# Variants of a minibinder against single-stranded DNA-binding protein

The target was a single-stranded DNA-binding protein from the FCB group.

Target sequence: MSVNKVILVGNVGKDPDVKYLDRNMAVANFTLATTERGYKTANGTEVPDRTEWHNIVMWNRLAETAEKYIKKGSQLYIEGKIRTRQWEDKDGNKRYTTEIYADTMQLLGKRSDTGGAPSESQPAYSSNTADMSTTASVPPVDSPEDDLPF

Starting binder sequence: GPRERVRVFRRELERMREEIRRKARELGDEALARRADRVMREAYRVFASFDGDDEEAFYDLMELLFEMLNILDEQ

Co-folded model of the target and the binder:
Amino acid sequence: MSVNKVILVGNVGKDPDVKYLDRNMAVANFTLATTERGYKTANGTEVPDRTEWHNIVMWNRLAETAEKYIKKGSQLYIEGKIRTRQWEDKDGNKRYTTEIYADTMQLLGKRSDTGGAPSESQPAYSSNTADMSTTASVPPVDSPEDDLPF
Amino acid sequence: GPRERVRVFRRELERMREEIRRKARELGDEALARRADRVMREAYRVFASFDGDDEEAFYDLMELLFEMLNILDEQ
Repeated sequence: MSVNKVILVGNVGKDPDVKYLDRNMAVANFTLATTERGYKTANGTEVPDRTEWHNIVMWNRLAETAEKYIKKGSQLYIEGKIRTRQWEDKDGNKRYTTEIYADTMQLLGKRSDTGGAPSESQPAYSSNTADMSTTASVPPVDSPEDDLPF
Repeated sequence: GPRERVRVFRRELERMREEIRRKARELGDEALARRADRVMREAYRVFASFDGDDEEAFYDLMELLFEMLNILDEQ
């Protein structure tokens, strides 16, 4: 028994590449940057920002949402599973690609949540919640019937 | 459910393989066609052993789908 769970908050590195394969199957992929902010130590030493890039895969409803609402620079909350696949390129060399298969996504409020147009309770904090619950924050799988946190 | 999802995977993988084979003929690149055929053979092995509700099989098929898409995107 083991756990395979990835949780990320980061910014999209490129507009999602979305492909529609069948009437009901869509696949999207894009990169997501997570940055650990730098800080200054007690001795005054500067620790620089550190950025990691992740390959995000979404499918079906999440892929359709990504196409409509995610752009380069969008801030997202992502939950998913990480898998590394091995494949052989045309030269026979073994290659490895690591991808995060997202099952939950929430678009975090960087744009409409900056307060310009939020009619739905835009206290600086809750406007993101209202905007997220409208479209990109639809919790398709992170709200299984329980609604209780765990 | 899961069996319908597998049926959709099979159909889409076969469609993509045929598209890649068509491009391979246009380019005179038989290695390209063989790459797509290899992915499809792996997919058939997953389909043959799938027992209807195997989450690992779903992810295996997703990986094969992306491998096929990558071949398409290489042109």

All structures and binding effects described here were predicted by computation, and experiments might show something different.

1. The first variant changed the binder's tyrosine 59 to glutamine and leucine 69 to isoleucine, both in helix 3. Tyr59 had rested against target Lys81, Arg83 and Tyr101, and Leu69 against target Lys19. The pair was predicted to diminish binding greatly, so the starting design remained the current lead. No reliable pose emerged. Losing the broad aromatic face may have mattered, but the two edits could not be separated.

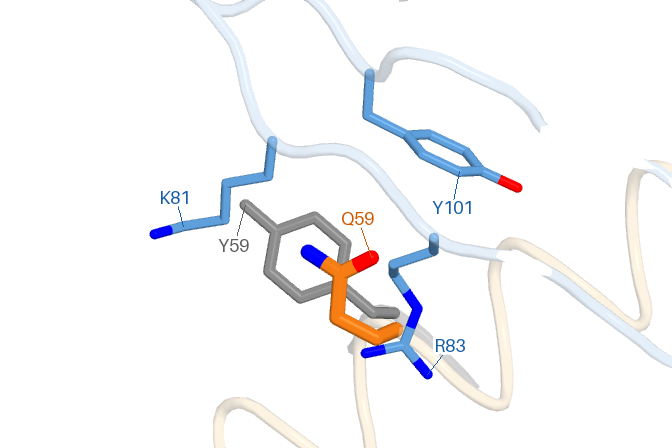
Tyrosine 59 to glutamine, laid onto the starting pose, with the old side chain gray, the new one orange and target Lys81, Arg83 and Tyr101 blue. Each close-up shows one of several predicted models, with close polar atoms joined by dashes; some don't hold up in repeat predictions, and the text doesn't count them.

2. In helix 3, aspartate 60 to asparagine was combined with asparagine 70 to valine. Asp60 had formed a salt bridge with target Arg83, while Asn70 had only grazed target Arg85. Predicted binding was about the same, and neither edit was kept. In a shifted pose, Asn60 hydrogen-bonded to Arg83 and Val70 lay against target Trp87, perhaps compensating for the lost charge pair.

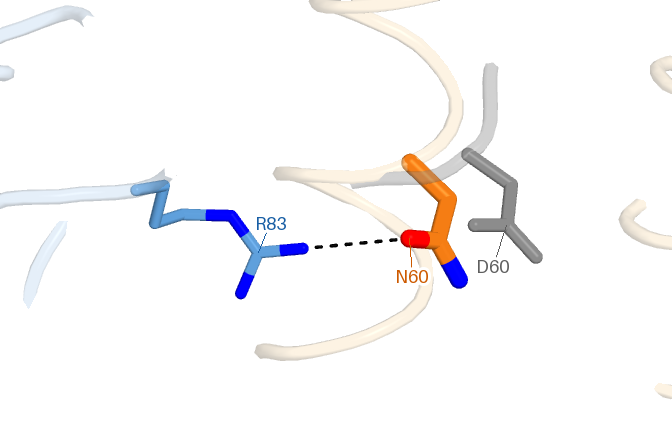
Aspartate 60 to asparagine, beside target Arg83.

3. Changing glutamate 63 to isoleucine replaced a helix 3 residue that had paired with target Arg83 and lain against target Arg85. The edit was expected to hurt and was set aside. The binder could not be placed with confidence, but a hydrocarbon probably made a poor substitute for a carboxylate beside two positive side chains.

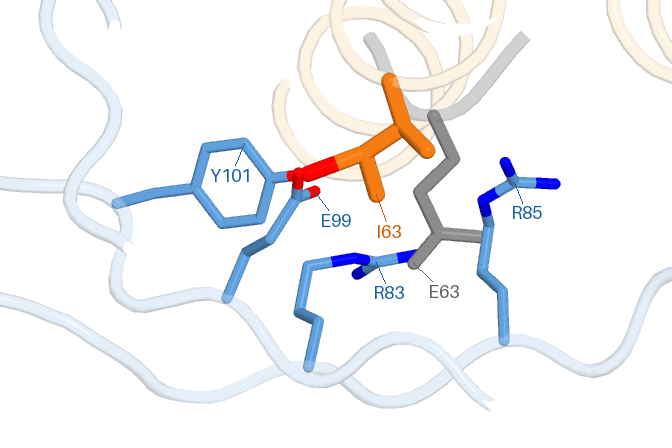
Glutamate 63 to isoleucine, with target Arg83, Arg85, Glu99 and Tyr101.

4. In helix 1, valine 8 to serine replaced a side chain that had touched target Asp22 and Met25. Predicted binding hardly moved, and valine stayed. Ser8 only brushed those residues and target Arg23, suggesting that the valine's packing contributed little.

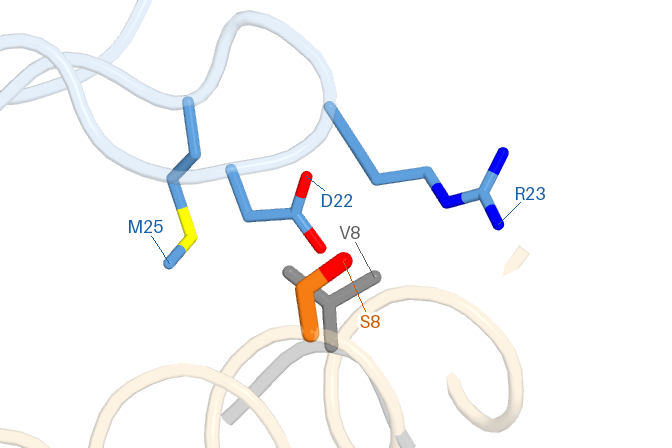
Valine 8 to serine, near target Asp22, Arg23 and Met25.

5. This variant joined tyrosine 59 to arginine with aspartate 73 to tryptophan in helix 3. Tyr59 had contacted target Lys81, Arg83 and Tyr101, and Asp73 had made a salt bridge with target Lys19. Together the edits were predicted to diminish binding, and both were dropped. There was no dependable pose. Placing a positive charge among basic residues or removing the partner of Lys19 could each have been responsible.

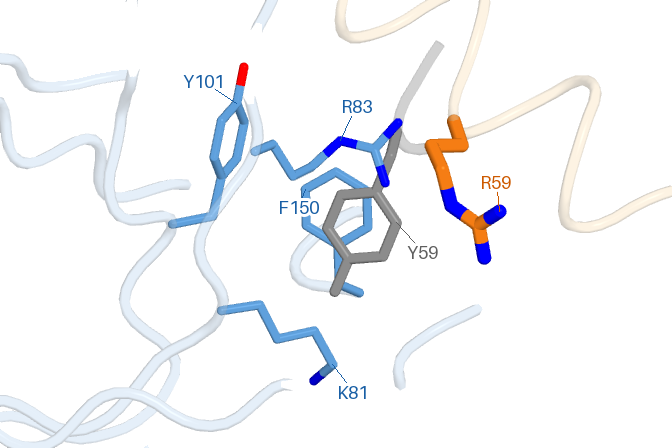
Tyrosine 59 to arginine, with target Lys81, Arg83, Tyr101 and Phe150.

6. Phenylalanine 58 to tyrosine came with glutamate 63 to lysine, again in helix 3. Phe58 had leaned on target Trp59, and Glu63 had paired with target Arg83 alongside Arg85. The combination was expected to hurt severely and was not retained. No trustworthy pose was obtained. Repulsion between lysine and the two arginines was a plausible cause, although the added hydroxyl at position 58 could have contributed.

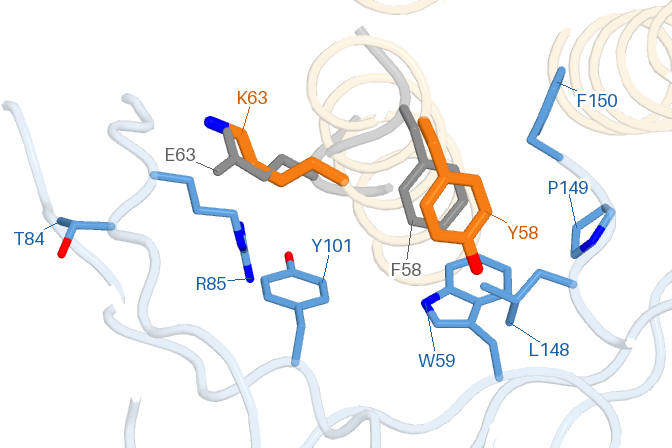
Glutamate 63 to lysine and phenylalanine 58 to tyrosine, with target Trp59, Arg85, Tyr101 and Phe150.

7. Helix 3 next received glutamate 63 to aspartate and phenylalanine 66 to leucine. Glu63 had engaged target Arg83 and Arg85, while Phe66 had covered target Val27, Val57 and Tyr101. The pair was predicted to boost binding greatly, and this variant became the current lead. Asp63 preserved the salt bridge and packing and added a hydrogen bond to Tyr101. Leu66 settled against target Val57, Trp59 and Tyr101. Elsewhere, binder Phe58 and Tyr59 reached target Phe150 and binder Leu65 met target Trp59, though binder Leu69 left target Lys19. The smaller side chains may have seated the helix better on the target's strands while conserving charge and hydrophobic character, but neither edit could be credited alone.

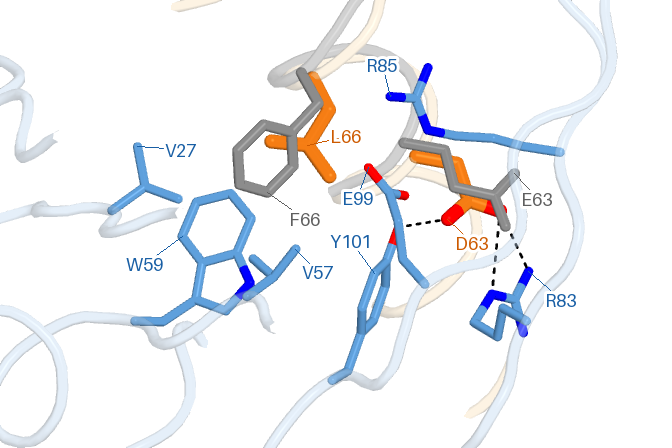
Phenylalanine 66 to leucine and glutamate 63 to aspartate, with target Val27, Val57, Trp59, Arg83, Arg85 and Tyr101.

8. The edit arginine 35 to glycine fell in helix 2. In the current lead, Arg35 had hydrogen-bonded to the backbone of target Glu88 and lain along target Asp89 and Lys90. Its removal was predicted to diminish binding sharply, so arginine stayed. Gly35 made no lasting contact, and binder Glu67 also lost its hydrogen bond to the Glu88 backbone. Arg35 probably anchored this part of the interface, and glycine may also have loosened the helix.

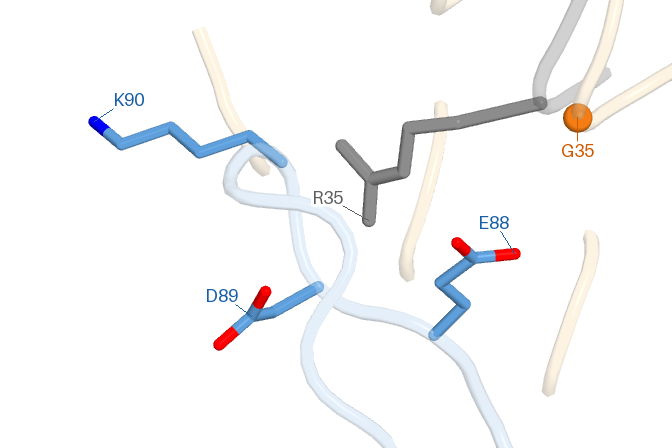
Arginine 35 to glycine, with target Glu88, Asp89 and Lys90.

9. Arginine 35 to leucine put a helix-favoring hydrophobic residue where arginine had met target Glu88, Asp89 and Lys90. It was expected to hurt badly and was discarded. Leu35 still touched Asp89 and Lys90, and binder Asp29 gained a salt bridge with Lys90, but the hydrogen bonds from binder positions 35 and 67 to the Glu88 backbone disappeared. Packing and helix stability apparently could not replace them.

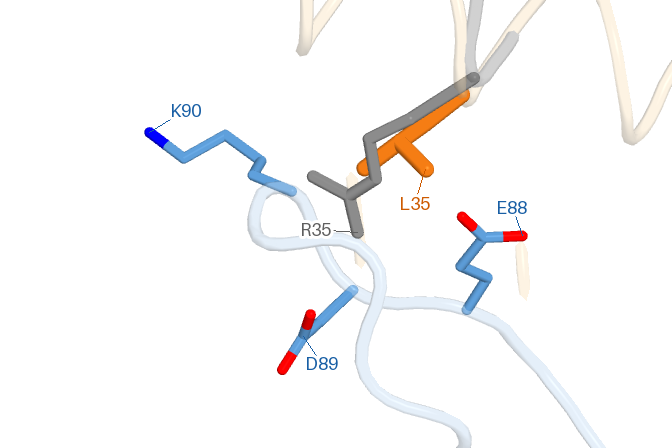
Arginine 35 to leucine, with target Glu88, Asp89 and Lys90.

10. Glutamate 42 to arginine reversed the charge of a helix 2 residue that had made no persistent target contact. The edit was expected to help, and it joined Asp63 and Leu66 in the current lead. Arg42 merely skimmed target Gln86, while binder Leu69 regained contact with target Lys19. These small changes did not clearly explain the gain.

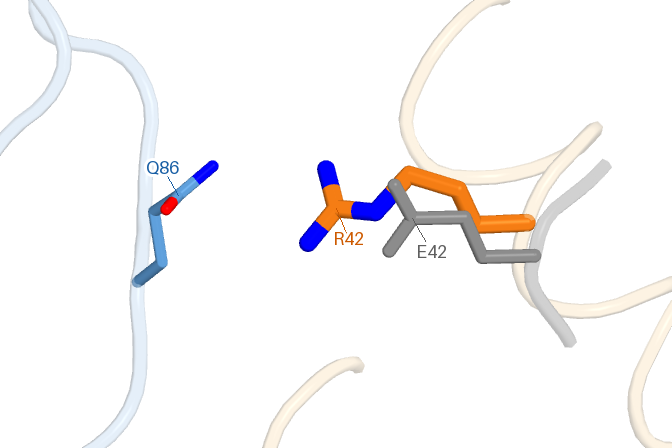
Glutamate 42 to arginine, near target Gln86.

11. Glutamate 12 to lysine in helix 1 accompanied arginine 35 to aspartate in helix 2. Glu12 had touched target Leu21 and Asp22, hydrogen-bonding to the latter's backbone despite their like charges, and Arg35 had held target Glu88 through Lys90. The variant was predicted to diminish binding greatly and was not carried forward. Lys12 formed a salt bridge with Asp22 and touched target Met25, but Asp35 had no stable contact, and some packing elsewhere was lost. Given the earlier edits at position 35, losing arginine seemed the likelier cause.

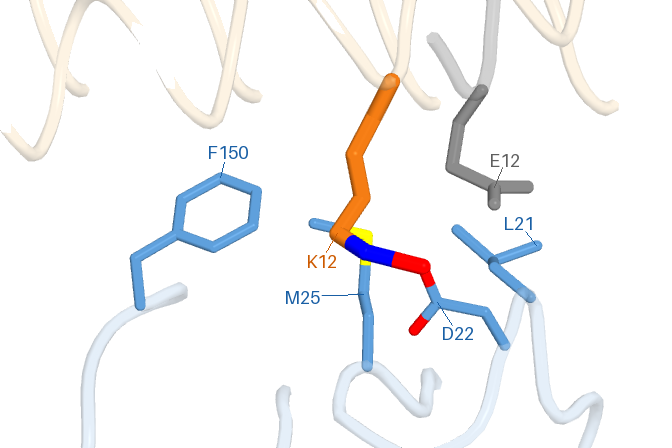
Glutamate 12 to lysine, with target Leu21, Asp22, Met25 and Phe150.

12. Glutamate 55 to tryptophan and aspartate 63 to tyrosine introduced aromatic rings into helix 3. Glu55 had touched target Phe150, while Asp63 had engaged target Arg83, Arg85 and Tyr101. These edits were expected to hurt severely, leaving the current lead in place. The binding pose was uncertain. A bulky neutral ring at position 63 would forfeit the salt bridge and might crowd the site, but the tryptophan's share was unknown.

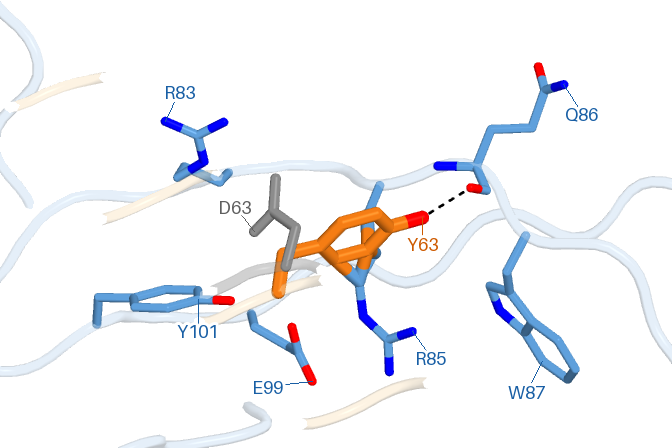
Aspartate 63 to tyrosine, with target Arg83, Arg85, Trp87 and Tyr101.

13. Glutamate 12 to tyrosine removed the helix 1 acid that had lain against target Leu21 and Asp22. Little change in binding was predicted, and the edit was not adopted. Tyr12 touched both residues and target Met25, and hydrogen-bonded to Asp22. Target Phe150 meanwhile exchanged binder Glu55 and Phe58 for binder Val8 and Phe9, so gains and losses may have balanced.

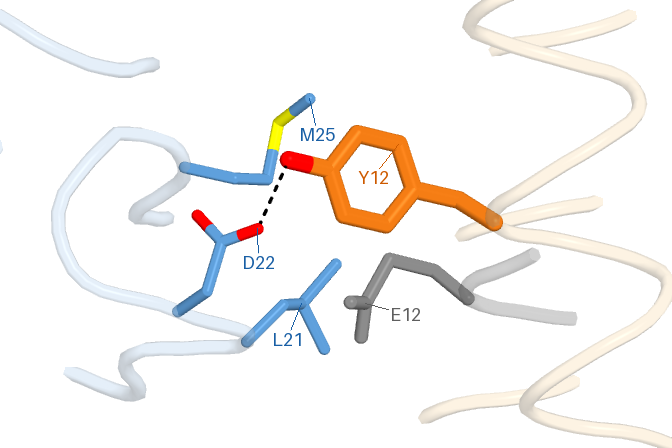
Glutamate 12 to tyrosine, with target Leu21, Asp22 and Met25.

14. Phenylalanine 9 to tryptophan in helix 1 was paired with arginine 35 to histidine in helix 2. Phe9 had contacted target Met25 and Pro149, and Arg35 target Glu88, Asp89 and Lys90. The pair was predicted to diminish binding and was dropped. Trp9 met target Met25, Trp59 and Phe150, while binder Leu66 lost target Val57. His35 kept the Glu88 backbone hydrogen bond but no longer reached Asp89 or Lys90. That bond alone may have been insufficient, or the larger ring at position 9 may have disturbed the fit.

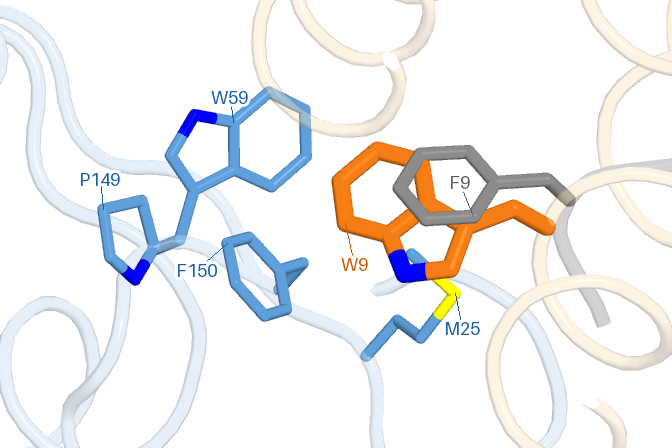
Phenylalanine 9 to tryptophan, with target Met25, Trp59, Pro149 and Phe150.

15. Methionine 16 to leucine altered a helix 1 position with no regular target partner. The edit was expected to make little difference, and methionine was retained. Leu16 came just within reach of target Leu21, which lost its contacts with binder Glu12 and Leu65. Position 16 appeared peripheral enough to accept either hydrophobic residue.

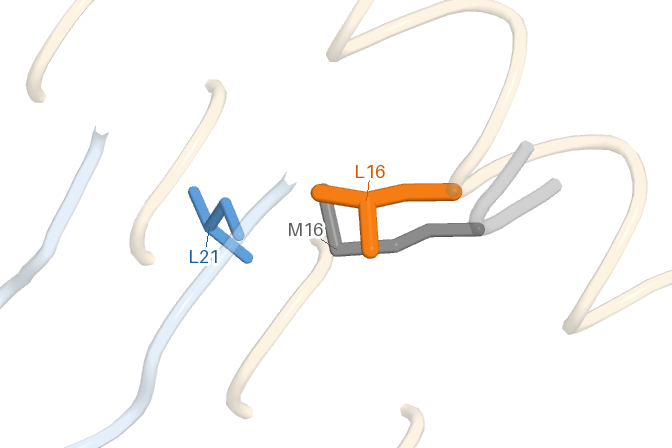
Methionine 16 to leucine, near target Leu21.

16. Glutamate 12 to lysine was then made alone, at the helix 1 position that had touched target Leu21 and Asp22. Predicted binding stayed about level, and the current lead stood. Lys12 again paired with Asp22 and touched target Met25, while contacts around target Phe150 rearranged. The salt bridge may only have offset the lost backbone hydrogen bond. This result pointed to arginine 35 to aspartate as the main liability in variant 11.

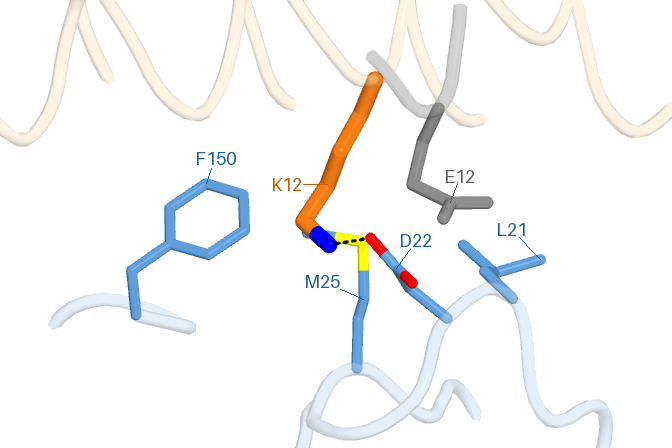
Glutamate 12 to lysine, beside target Leu21, Asp22, Met25 and Phe150.

17. Valine 8 to glutamine and phenylalanine 9 to isoleucine changed neighbors in helix 1. Both had touched target Met25, and Phe9 also target Pro149. The pair was expected neither to help nor to hurt appreciably and was not kept. Gln8 remained on Met25, whereas Ile9 met target Phe150, suggesting that this region accommodated several packing arrangements.

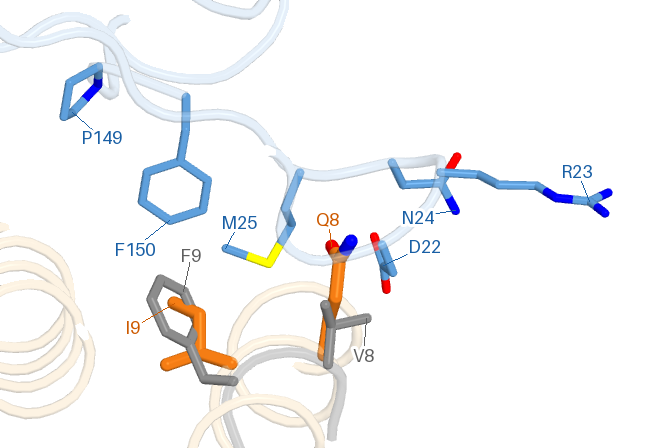
Valine 8 to glutamine and phenylalanine 9 to isoleucine, with target Asp22, Met25, Pro149 and Phe150.

18. Valine 8 to serine was repeated on the current lead, whose Val8 had rested on target Met25. Binding was predicted to be essentially unchanged, and valine stayed. Ser8 held no consistent contact, reinforcing the inference that this helix 1 position contributed little.

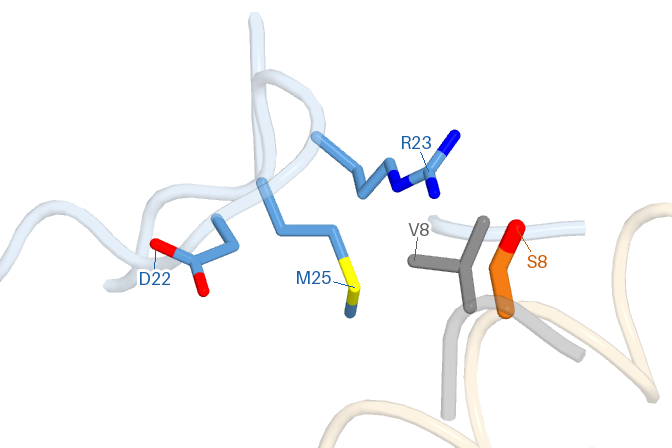
Valine 8 to serine, beside target Asp22, Arg23 and Met25.

19. Tyrosine 59 to isoleucine replaced the helix 3 ring that had spanned target Lys81, Arg83, Tyr101 and Phe150. The edit was predicted to diminish binding and was set aside. Ile59 touched only Arg83, and several contacts elsewhere rearranged. A short branched side chain probably could not cover the surface reached by the ring.

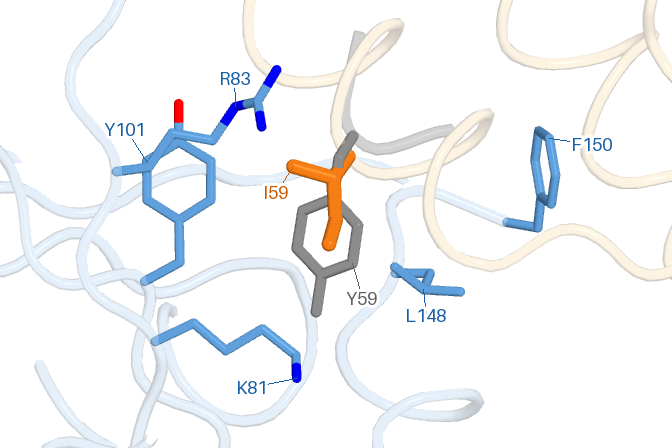
Tyrosine 59 to isoleucine, with target Lys81, Arg83, Tyr101 and Phe150.

The best design overall was variant 10, which carried glutamate 42 to arginine, glutamate 63 to aspartate and phenylalanine 66 to leucine. It was predicted to bind far better than the start, with a confidently modelled interface.

Final binder sequence: GPRERVRVFRRELERMREEIRRKARELGDEALARRADRVMRRAYRVFASFDGDDEEAFYDLMDLLLEMLNILDEQ

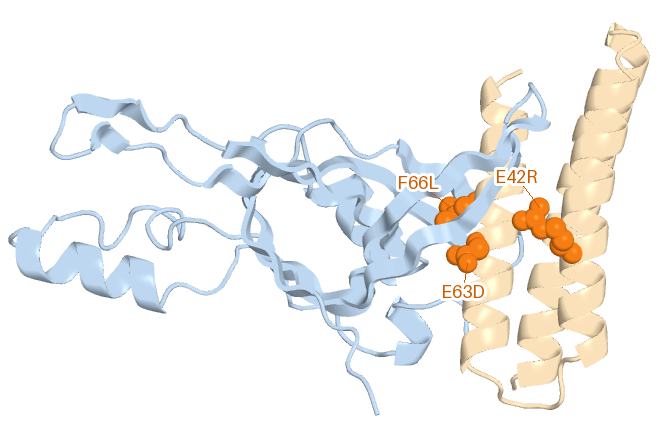
The whole final complex, with the target pale blue, the binder pale orange and the side chains that differ from the start shown as orange spheres.

The predictions favored a binder that laid helix 3 across the target's strands, offering acids to the basic residues and hydrophobic side chains to the adjoining nonpolar surface. Binder Glu56, Asp60 and Asp63 all paired with target Arg83, although a variant with asparagine at position 60 was tolerated. The preferred combination placed a short acid at binder position 63, between target Arg83 and Tyr101, and leucine at position 66, against target Val57 and Trp59. Binder position 59 fared best with tyrosine's broad ring.

In helix 2, the predictions favored arginine at position 35, the only residue tried there that both hydrogen-bonded to the target's Glu88 backbone and reached its Asp89 and Lys90. Arginine was also preferred to glutamate at binder position 42, for unclear reasons. Helix 1 was more permissive, accepting substitutions at positions 8, 9, 12 and 16 without clear gain. The changes to avoid were replacing binder Arg35, giving up the ring of Tyr59, and putting a hydrophobic, bulky or positive side chain at position 63.